# Mutating a nanobody against Bacillus subtilis YqcD

The target was the uncharacterized protein YqcD from Bacillus subtilis.

Target sequence: MNIGEAILFKYPTADPTKDFIVQNNGDGTPSYIAEWNIRAPIPTEAELKTWWEELQSTSAYEPPVQVDLLARELSQEKLARKQLEELNQTLGSELSKIKLQLLTLQGGQGS

Starting nanobody, numbered sequentially along the chain: QVQLVESGGGVVQPGRSLRLSCAASGFTFSNYYMGWYRQAPGKQRELVASIRRGGGRTNYADSVKGRFTISRDNSKNTMYLQMNSLKPEDTAVYYCARLDLGDYYHGSHKAYWGQGTQVTVSS

A model of the two together, with the target as the first chain:
């Protein structure tokens, strides 16, 4: 279910950059509404599901081209890259520490 | 990397027309809702028009209905805003936006913005 599309189906004049925020925590839990600024009650999950099903049944609905697999792969690559960057920073810090220790030992041998 | 480049802005007299273009790259253009926003000096950025993936559904701010037309050509990765019967009140920087309405892997719902193109309507 795409929550943002369901909301715009129900409120087609809403500004999706200001009138609501959909959040995904990246931990396998579903996306949720983090902010709601539309002058209407915040929808329940059941209402969102109903709006989503109504949207999918319209003849005007255009599903995205097989982007779901590519989007998941890209997200996994971005996470892996971030983890590698963090590891590289840690390794760089440890290498600098080891280099300083070596210089101290070399300098202590008598210059 | 997502890139949006606006063009077609300028200085025109009231009642004249301009056509803005937004060239998109770095993503599958046809998968995304797109929008035109504008920001006048001292004001908040506001949604002017939005368009769904295939171009069949459009929405407009009340202040531009009947005068502005949003469209897209997915084969050219380009969105357009035809602005007719321009008024001094339409003076603003106009921004192209990619509207991320999909399920995000992690993070908040975002828009990606172009650099903007100036439209000035003065007599």
């Amino acid at each position: 279910m795409n929550i943002g599309e369901a909301i715009l189906f129900k409120y087609p004049t809403a500004d999706p950059t200001k009138d609501f925020i959909v959040q995904n925590n990246g931990d396998g839990t579903p996306s949720y509404i983090a902010e709601w600024n539309i002058r209407a009650p915040i929808p329940t999950e059941a209402e969102l599901k109903t709006w989503w099903e109504e949207l999918q049944s319209t003849s005007a609905y255009e599903p995205p081209v097989q982007v779901d697999l590519l989007a998941r792969e890209l997200s996994q690559e971005k996470l892996a890259r971030k983890q590698l960057e963090e590891l590289n920073q840690t390794l760089g810090s440890e290498l600098s520490k080891i280099k300083l220790q070596l210089l101290t030992l070399q300098g202590g041998q008598g210059s | 990397q997502v890139q949006l480049v606006e063009s077609g802005g300028g200085v025109v007299q009231p009642g004249r027309s301009l056509r803005l273009s937004c060239a998109a790259s770095g993503f599958t253009f046809s998968n995304y809702y797109m929008g035109w926003y504008r920001q006048a000096p001292g004001k908040q950025r506001e949604l002017v028009a939005s368009i769904r993936r295939g171009g069949g559904r459009t929405n407009y701010a009340d202040s531009v209905k009947g005068r502005f037309t949003i469209s897209r050509d997915n084969s050219k990765n380009t969105m357009y805003l035809q602005m007719n019967s321009l008024k001094p009140e339409d003076t603003a920087v106009y921004y192209c936006a990619r509207l991320d309405l999909g399920d995000y892997y992690h993070g908040s719902h975002k828009a990606y913005w172009g650099q903007g193109t100036q439209v000035t309507v003065s007599s």

All structures and binding changes here were predicted by computation, and none was measured.

## Candidate 1: G102Q and H109Y

In the binder's CDR3, Gly102 grazed target Asn2, while His109 lay against target Phe20 and Val22 and hydrogen-bonded to the Pro16 and Val22 backbones. The predicted effect of G102Q with H109Y was neutral, so the starting nanobody remained the working design.

In a shifted pose, Tyr109 had no stable contact, but Gln102 bonded to target Asn2 and Arg72. Gains and losses may have cancelled.

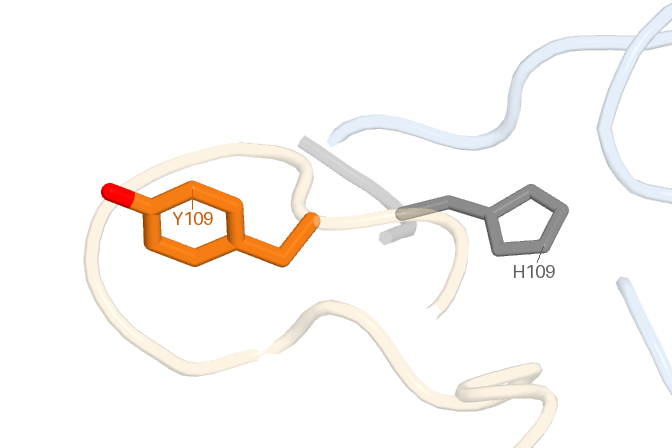
H109Y, with the old binder overlaid on the new pose, the old side chain gray and the new orange; target residues, blue elsewhere, are too distant to appear. The close-ups each come from a single predicted structure, whose polar contacts are dashed; some don't hold up in repeat predictions, and the text doesn't count them.

## Candidate 2: R53N and D103Q

Arg53 in CDR2 formed a salt bridge with target Glu5, bonded to the Glu62 backbone and rested on Pro64. Asp103 in CDR3 only skimmed the target. The variant showed poorer predicted binding.

The pose moved, and Gln103 bonded to target Arg72 and Gln76. Asn53 kept only the Glu62 bond. Losing arginine's reach and charge may have hurt, although binder Arg52 took over the salt bridge.

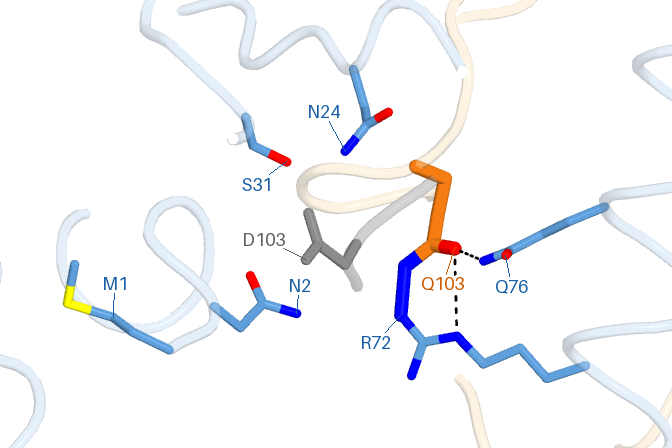
D103Q with target Asn2, Arg72 and Gln76.

## Candidate 3: N31T and H109W

Asn31 in CDR1 touched target Pro64 and bonded to the Val65 backbone, while His109 held the target strand at Val22. Together, these mutations were expected to weaken the complex.

Thr31 met target Asp68 and Arg72 instead, and Trp109 lay against target Thr17 and Ile21. The new contacts apparently did not repay the lost bonds to the target backbone.

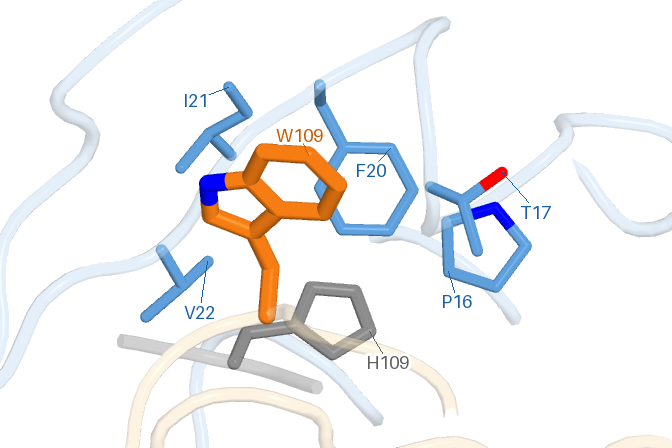
H109W with target Thr17, Phe20, Ile21 and Val22.

## Candidate 4: N31L and G107H

Binder Asn31 sat at target Pro64 and Val65, and the backbone of CDR3 Gly107 bonded to target Gln23 and Asn24. With both replaced, binding was predicted to be poorer.

Leu31 moved to target Asp68 and Arg72, as threonine had. His107 contacted target Asn24 and Gly26, but in the altered pose binder Arg53 left Pro64. A looser hold on that target loop may have contributed.

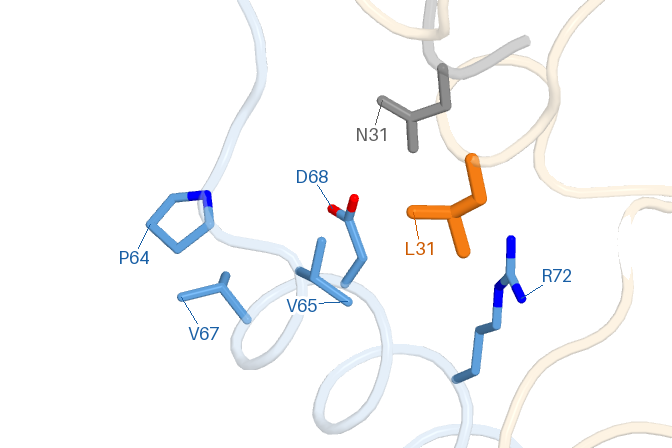
N31L with target Pro64, Val65, Asp68 and Arg72.

## Candidate 5: R53L and H106N

Binder Arg53 paired with target Glu5, and CDR3 His106 leaned on target Gly26. Compared with the working design, this variant's predicted binding was judged worse.

It could not be placed reliably on the target. Leucine cannot form a salt bridge, but there were no contacts to check that explanation against.

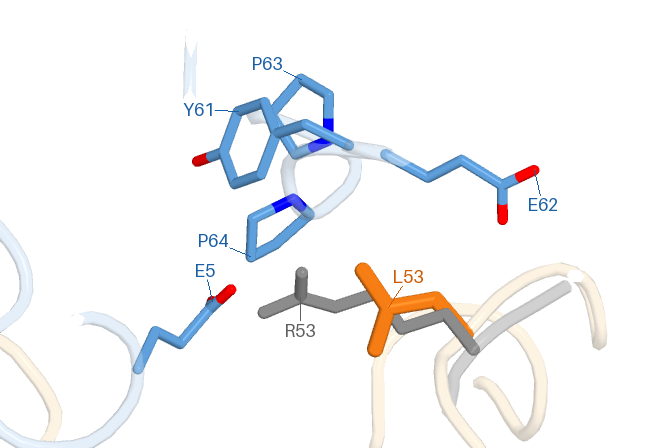
R53L with target Glu5, Glu62 and Pro64.

## Candidate 6: R53A and G102S

This pair truncated Arg53, the partner of target Glu5, and added a side chain to Gly102 near target Asn2. The computed effect on binding was detrimental.

Again no dependable pose emerged. The missing arginine was a plausible cause, though Ser102 could not be cleared.

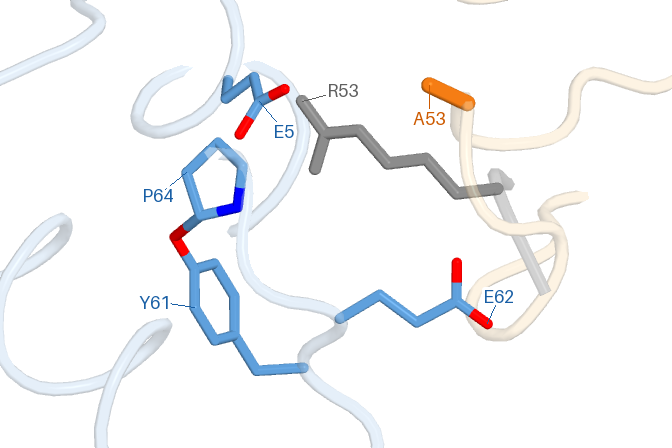
R53A with target Glu5, Tyr61, Glu62 and Pro64.

## Candidate 7: R52V and G107L

Arg52 in CDR2 brushed target Leu8, Phe9, Pro12 and Leu55, while Gly107 bonded to target Gln23 and Asn24. The variant showed better predicted binding and became the working design.

Val52 made no lasting contact and Leu107 only faint ones. Binder Tyr105 gained packing against target Arg72, while His109 lost contacts with the target strand. These changes did not readily explain the improvement.

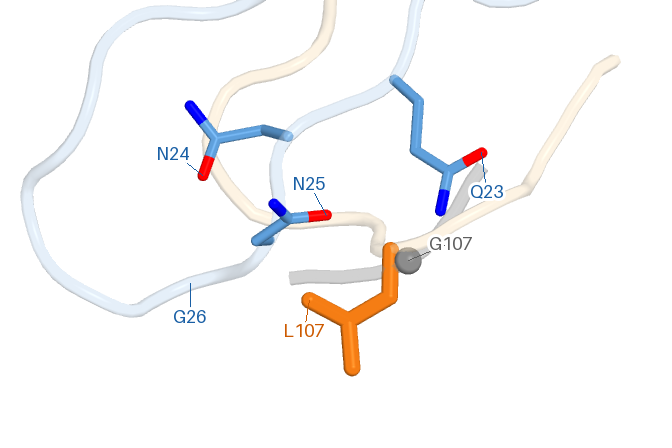
G107L with target Gln23 through Gly26.

## Candidate 8: D103N and L107G

Binder Asp103 lay loosely by target Asn24 and Arg72, and Leu107 by target Gln23 and Asn24. Neutralizing the first and restoring glycine at the second was expected to strengthen the complex. The working design now differed from the start by R52V and D103N.

Asn103 hydrogen-bonded to target Asn2 and Ser31, while Gly107 stayed peripheral. An amide, which both donates and accepts hydrogen bonds, may suit this polar site better than a carboxylate.

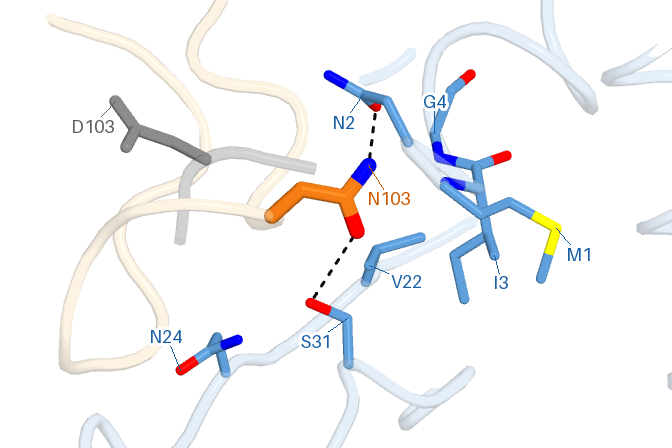
D103N with target Asn2, Asn24 and Ser31.

## Candidate 9: H106S, S108D and H109S

In CDR3, His106 contacted target Asn25 and Gly26, Ser108 grazed target Gln23, and His109 no longer had a steady partner. With all three mutations, binding was predicted to be better, and they were carried forward.

The pose changed. Ser109 bonded to target Val22 through both backbone and side chain, Asp108 bonded to the target Asn24 backbone, and Ser106 touched little. Binder Leu101 and Gly102 gained backbone pairing with target Gly4 and Ile3. The smaller residues replacing the histidines probably let the loop settle closer, although no mutation was isolated.

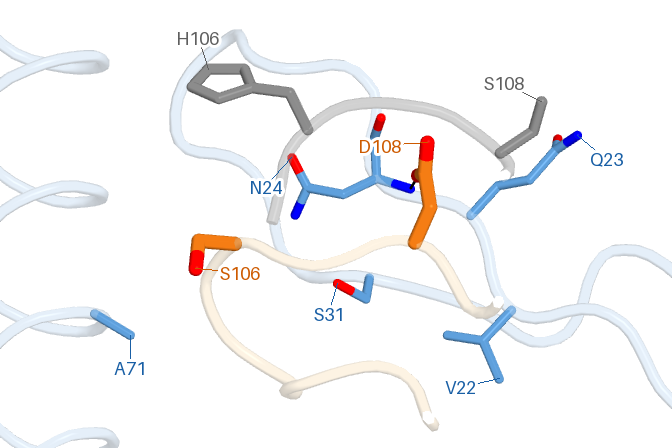
H106S and S108D with target Val22, Gln23 and Asn24, the old binder overlaid on the new pose.

## Candidate 10: R53W and Y104L

Binder Arg53 still paired with target Glu5. Tyr104 in CDR3 nestled among target Met1, Ile3, Pro30 and Glu45, hydrogen-bonding to the last. Against the working design, predicted binding was judged far worse.

Trp53 rested on target Pro64 and Val65 without a salt bridge. Leu104 kept the backbone bonds but lost target Ile3 and Glu45. Both swaps removed an interaction with a glutamate, and either could have been costly.

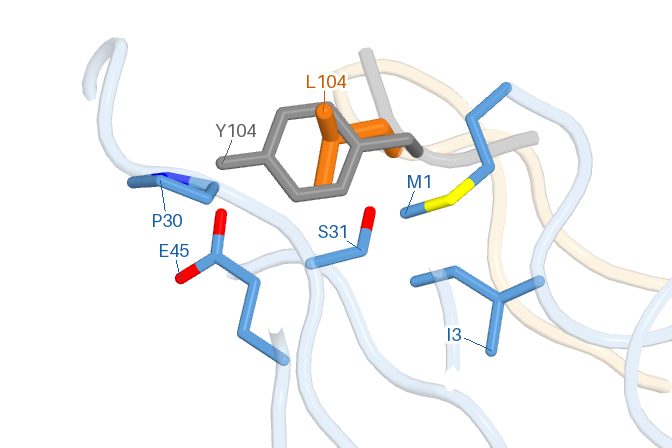
Y104L with target Met1, Ile3, Pro30 and Glu45.

## Candidate 11: N103D and D108G

Binder Asn103 now bonded to target Ser31 and Asp68, and Asp108 to the target Asn24 backbone. The modelled effect of replacing both was detrimental.

Asp103 gained a salt bridge with target Arg72, but Gly108 made only glancing contact. The pose shifted, and binder Gly102 and Tyr104 lost their backbone pairing with target Ile3 and Met1. Those losses seemingly outweighed the new charge pair.

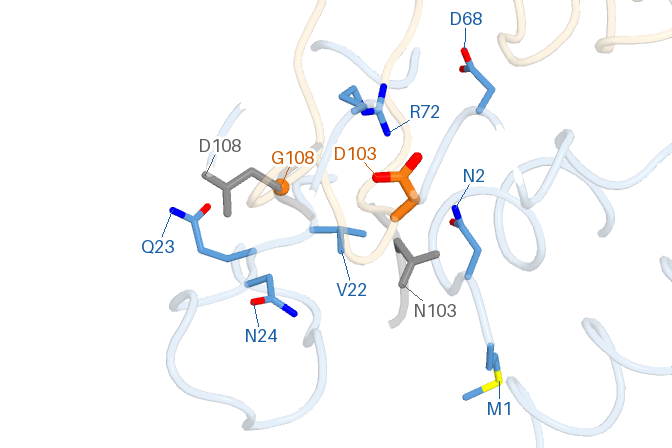
N103D and D108G with target Asn24, Asp68 and Arg72.

## Candidate 12: Y33R and N59L

Tyr33 in CDR1 bonded to target Glu5 and covered Leu8, while Asn59 in CDR2 touched target Pro12. The variant showed far poorer predicted binding.

Its placement was too uncertain to assign contacts. Arginine might complement Glu5, but perhaps could not replace the ring's packing against that helix.

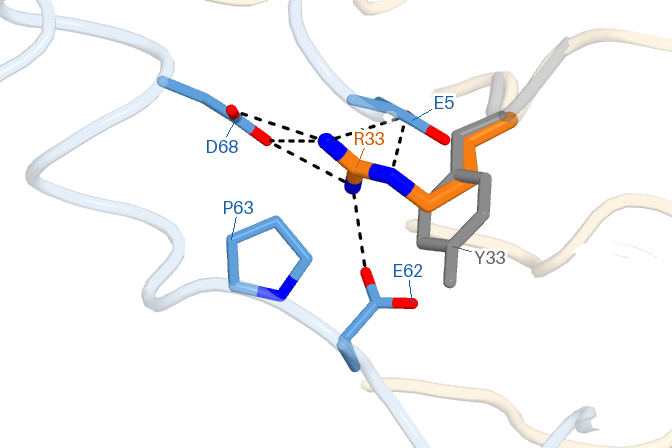
Y33R with target Glu5, Glu62, Pro63 and Asp68, the old binder overlaid on the new pose.

## Candidate 13: N103D, S106H and D108G

Binder Asn103 and Asp108 bonded to target Asp68 and Asn24, respectively, while Ser106 hardly reached the target. Changing all three was expected to weaken the complex.

Asp103 bonded to target Asn2 and His106 to target Arg72, but Gly108 lost the Asn24 bond. Backbone pairing with target Met1 and Ile3 disappeared as in candidate 11, suggesting that histidine did not repair the loop's fit.

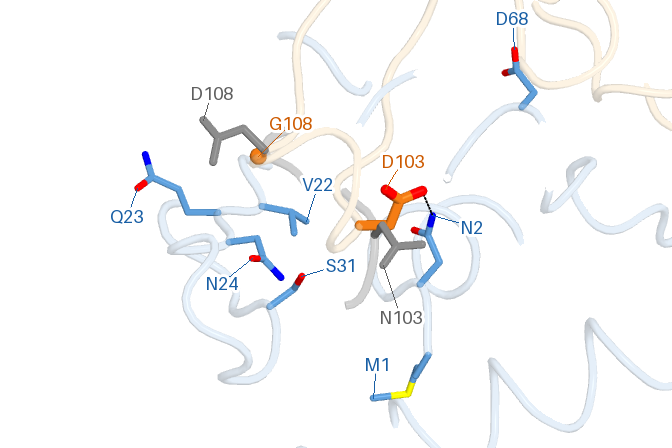
N103D and D108G with target Asn2, Asn24 and Asp68.

## Candidate 14: N31W and R53Y

Binder Asn31 and Arg53 both touched target Pro64, bonding to Val65 and Glu5, respectively. With aromatics at both positions, binding was predicted to be poorer.

Trp31 lay along target Asp68, Ala71 and Arg72, and Tyr53 hydrogen-bonded to target Glu5 and Arg72. The added packing probably could not replace the salt bridge and the Val65 bond.

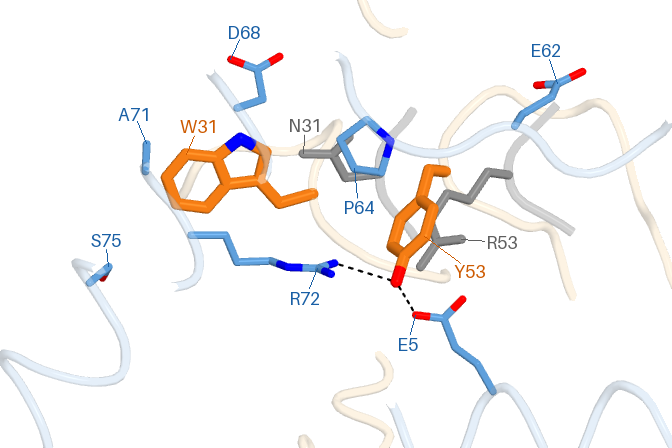
R53Y and N31W with target Glu5, Pro64, Asp68 and Arg72.

## Candidate 15: S106H, D108S and S109L

Binder Ser106 was lightly engaged, whereas Asp108 and Ser109 held the target backbone at Asn24 and Val22. Relative to the working design, predicted binding was judged far worse.

Neither Ser108 nor Leu109 kept a stable contact, and His106 added little. The displaced binder also lost framework contacts with target Thr17 and Lys18. Losing the hold on the strand may have loosened the wider interface.

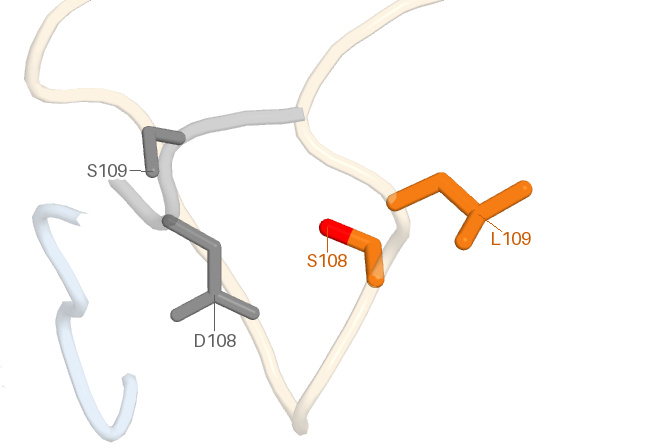
S109L and D108S, the old binder overlaid on the new pose, with no target residue near enough to draw.

## Candidate 16: L101Y and N103H

Leu101 in CDR3 fitted among target Gly4, Glu5, Leu8 and Pro16, and Asn103 bonded to target Ser31 and Asp68. The predicted effect of these mutations was strongly detrimental.

No trustworthy pose was available to explain it. Tyrosine may have been too large for leucine's site, though His103 could also have been responsible.

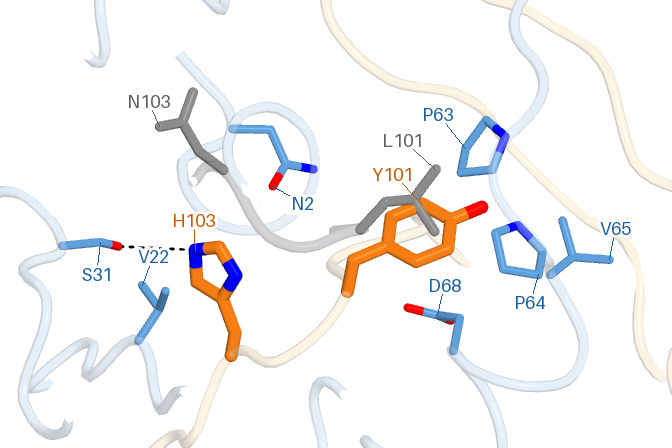
L101Y and N103H with target Asn2, Ser31, Pro64 and Asp68, the old binder overlaid on the new pose.

## Candidate 17: R53Y and G102H

Binder Arg53 supplied the salt bridge to target Glu5, and Gly102 paired with the target Ile3 backbone. The variant showed far poorer computed binding.

Tyr53 kept a hydrogen bond to Glu5, while His102 turned to target Val22 and Arg72. The shifted loop lost its pairing with target Ile3 and Gly4, which plausibly compounded the lost charge.

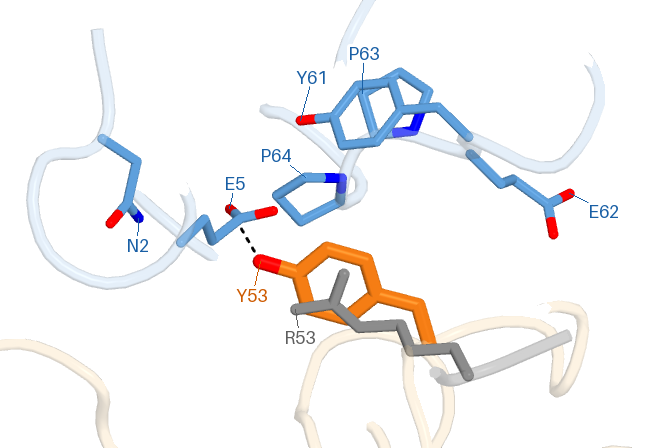
R53Y with target Glu5, Glu62 and Pro64.

## Candidate 18: S106H, D108G and S109Y

Binder Asp108 and Ser109 bonded to target Asn24 and Val22, with Ser106 loosely alongside. This combination was expected to weaken the complex.

In the resulting pose, His106 and Tyr109 had no steady partners and Gly108 merely brushed target Gln23. As in candidate 15, release of the strand was a likely cause.

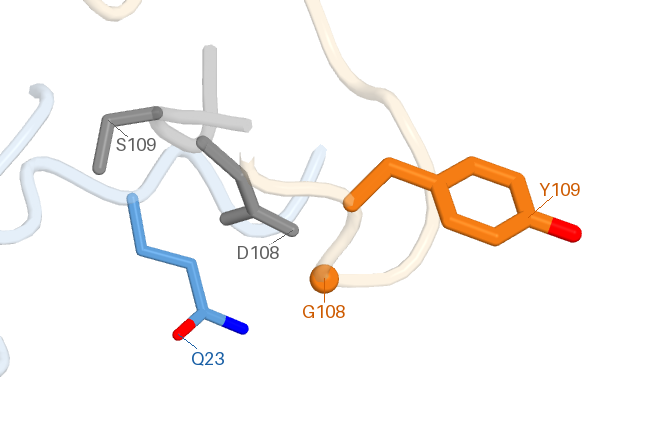
S109Y and D108G with target Gln23, the old binder overlaid on the new pose.

## Candidate 19: Y105Q and G107Q

In CDR3, Tyr105 lay against target Ala71 and Arg72, and the Gly107 backbone bonded to target Ser31. With glutamine at both positions, binding was predicted to be poorer.

Gln105 engaged target Asn24 and Asn25 and left the helix, while Gln107 scarcely made contact. The pose shifted and backbone pairing with target Ile3 and Gly4 was lost, suggesting a less well seated loop.

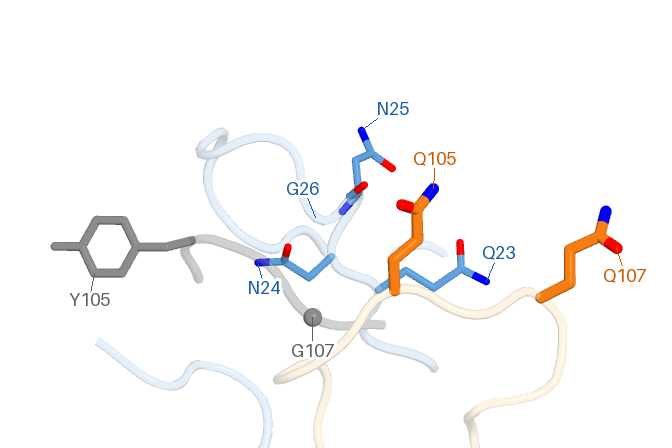
Y105Q and G107Q with target Gln23 through Gly26, the old binder overlaid on the new pose.

## The final design and what the target favored

Candidate 9 was the best overall, carrying R52V, D103N, H106S, S108D and H109S. Its predicted binding was far better than the starting nanobody's, with moderate confidence in the modelled interface.

Final sequence: QVQLVESGGGVVQPGRSLRLSCAASGFTFSNYYMGWYRQAPGKQRELVASIVRGGGRTNYADSVKGRFTISRDNSKNTMYLQMNSLKPEDTAVYYCARLDLGNYYSGDSKAYWGQGTQVTVSS

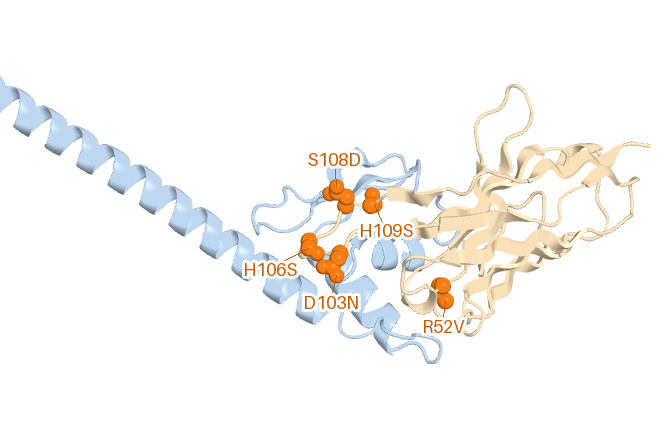
The final complex, with the target pale blue, the binder pale orange and side chains that differ from the start as orange spheres.

Because mutations always came in groups, preferences at single positions remained inferences. The predictions favored a CDR3 lying close along the target backbone at Met1 to Gly4 and Val22 to Asn24. That meant aliphatic Leu101, compact Gly102, a neutral amide at 103, tyrosines at 104 and 105, small residues at 106 and 107, and short hydrogen-bonding side chains in Asp108 and Ser109.

Elsewhere on the binder, they favored positively charged Arg53 and aromatic Tyr33 at target Glu5, and the small amide of Asn31 at target Pro64 and Val65. Framework Tyr37, Arg45, Leu47 and Trp113 contacted the target loop from Asp15 to Lys18 but were never varied.

The predictions argued against replacing Arg53, enlarging Leu101 or Ser109, and returning to aspartate at 103. They also disfavored new contacts with target Asp68 and Arg72 when these came at the expense of the final CDR3's backbone hydrogen bonds.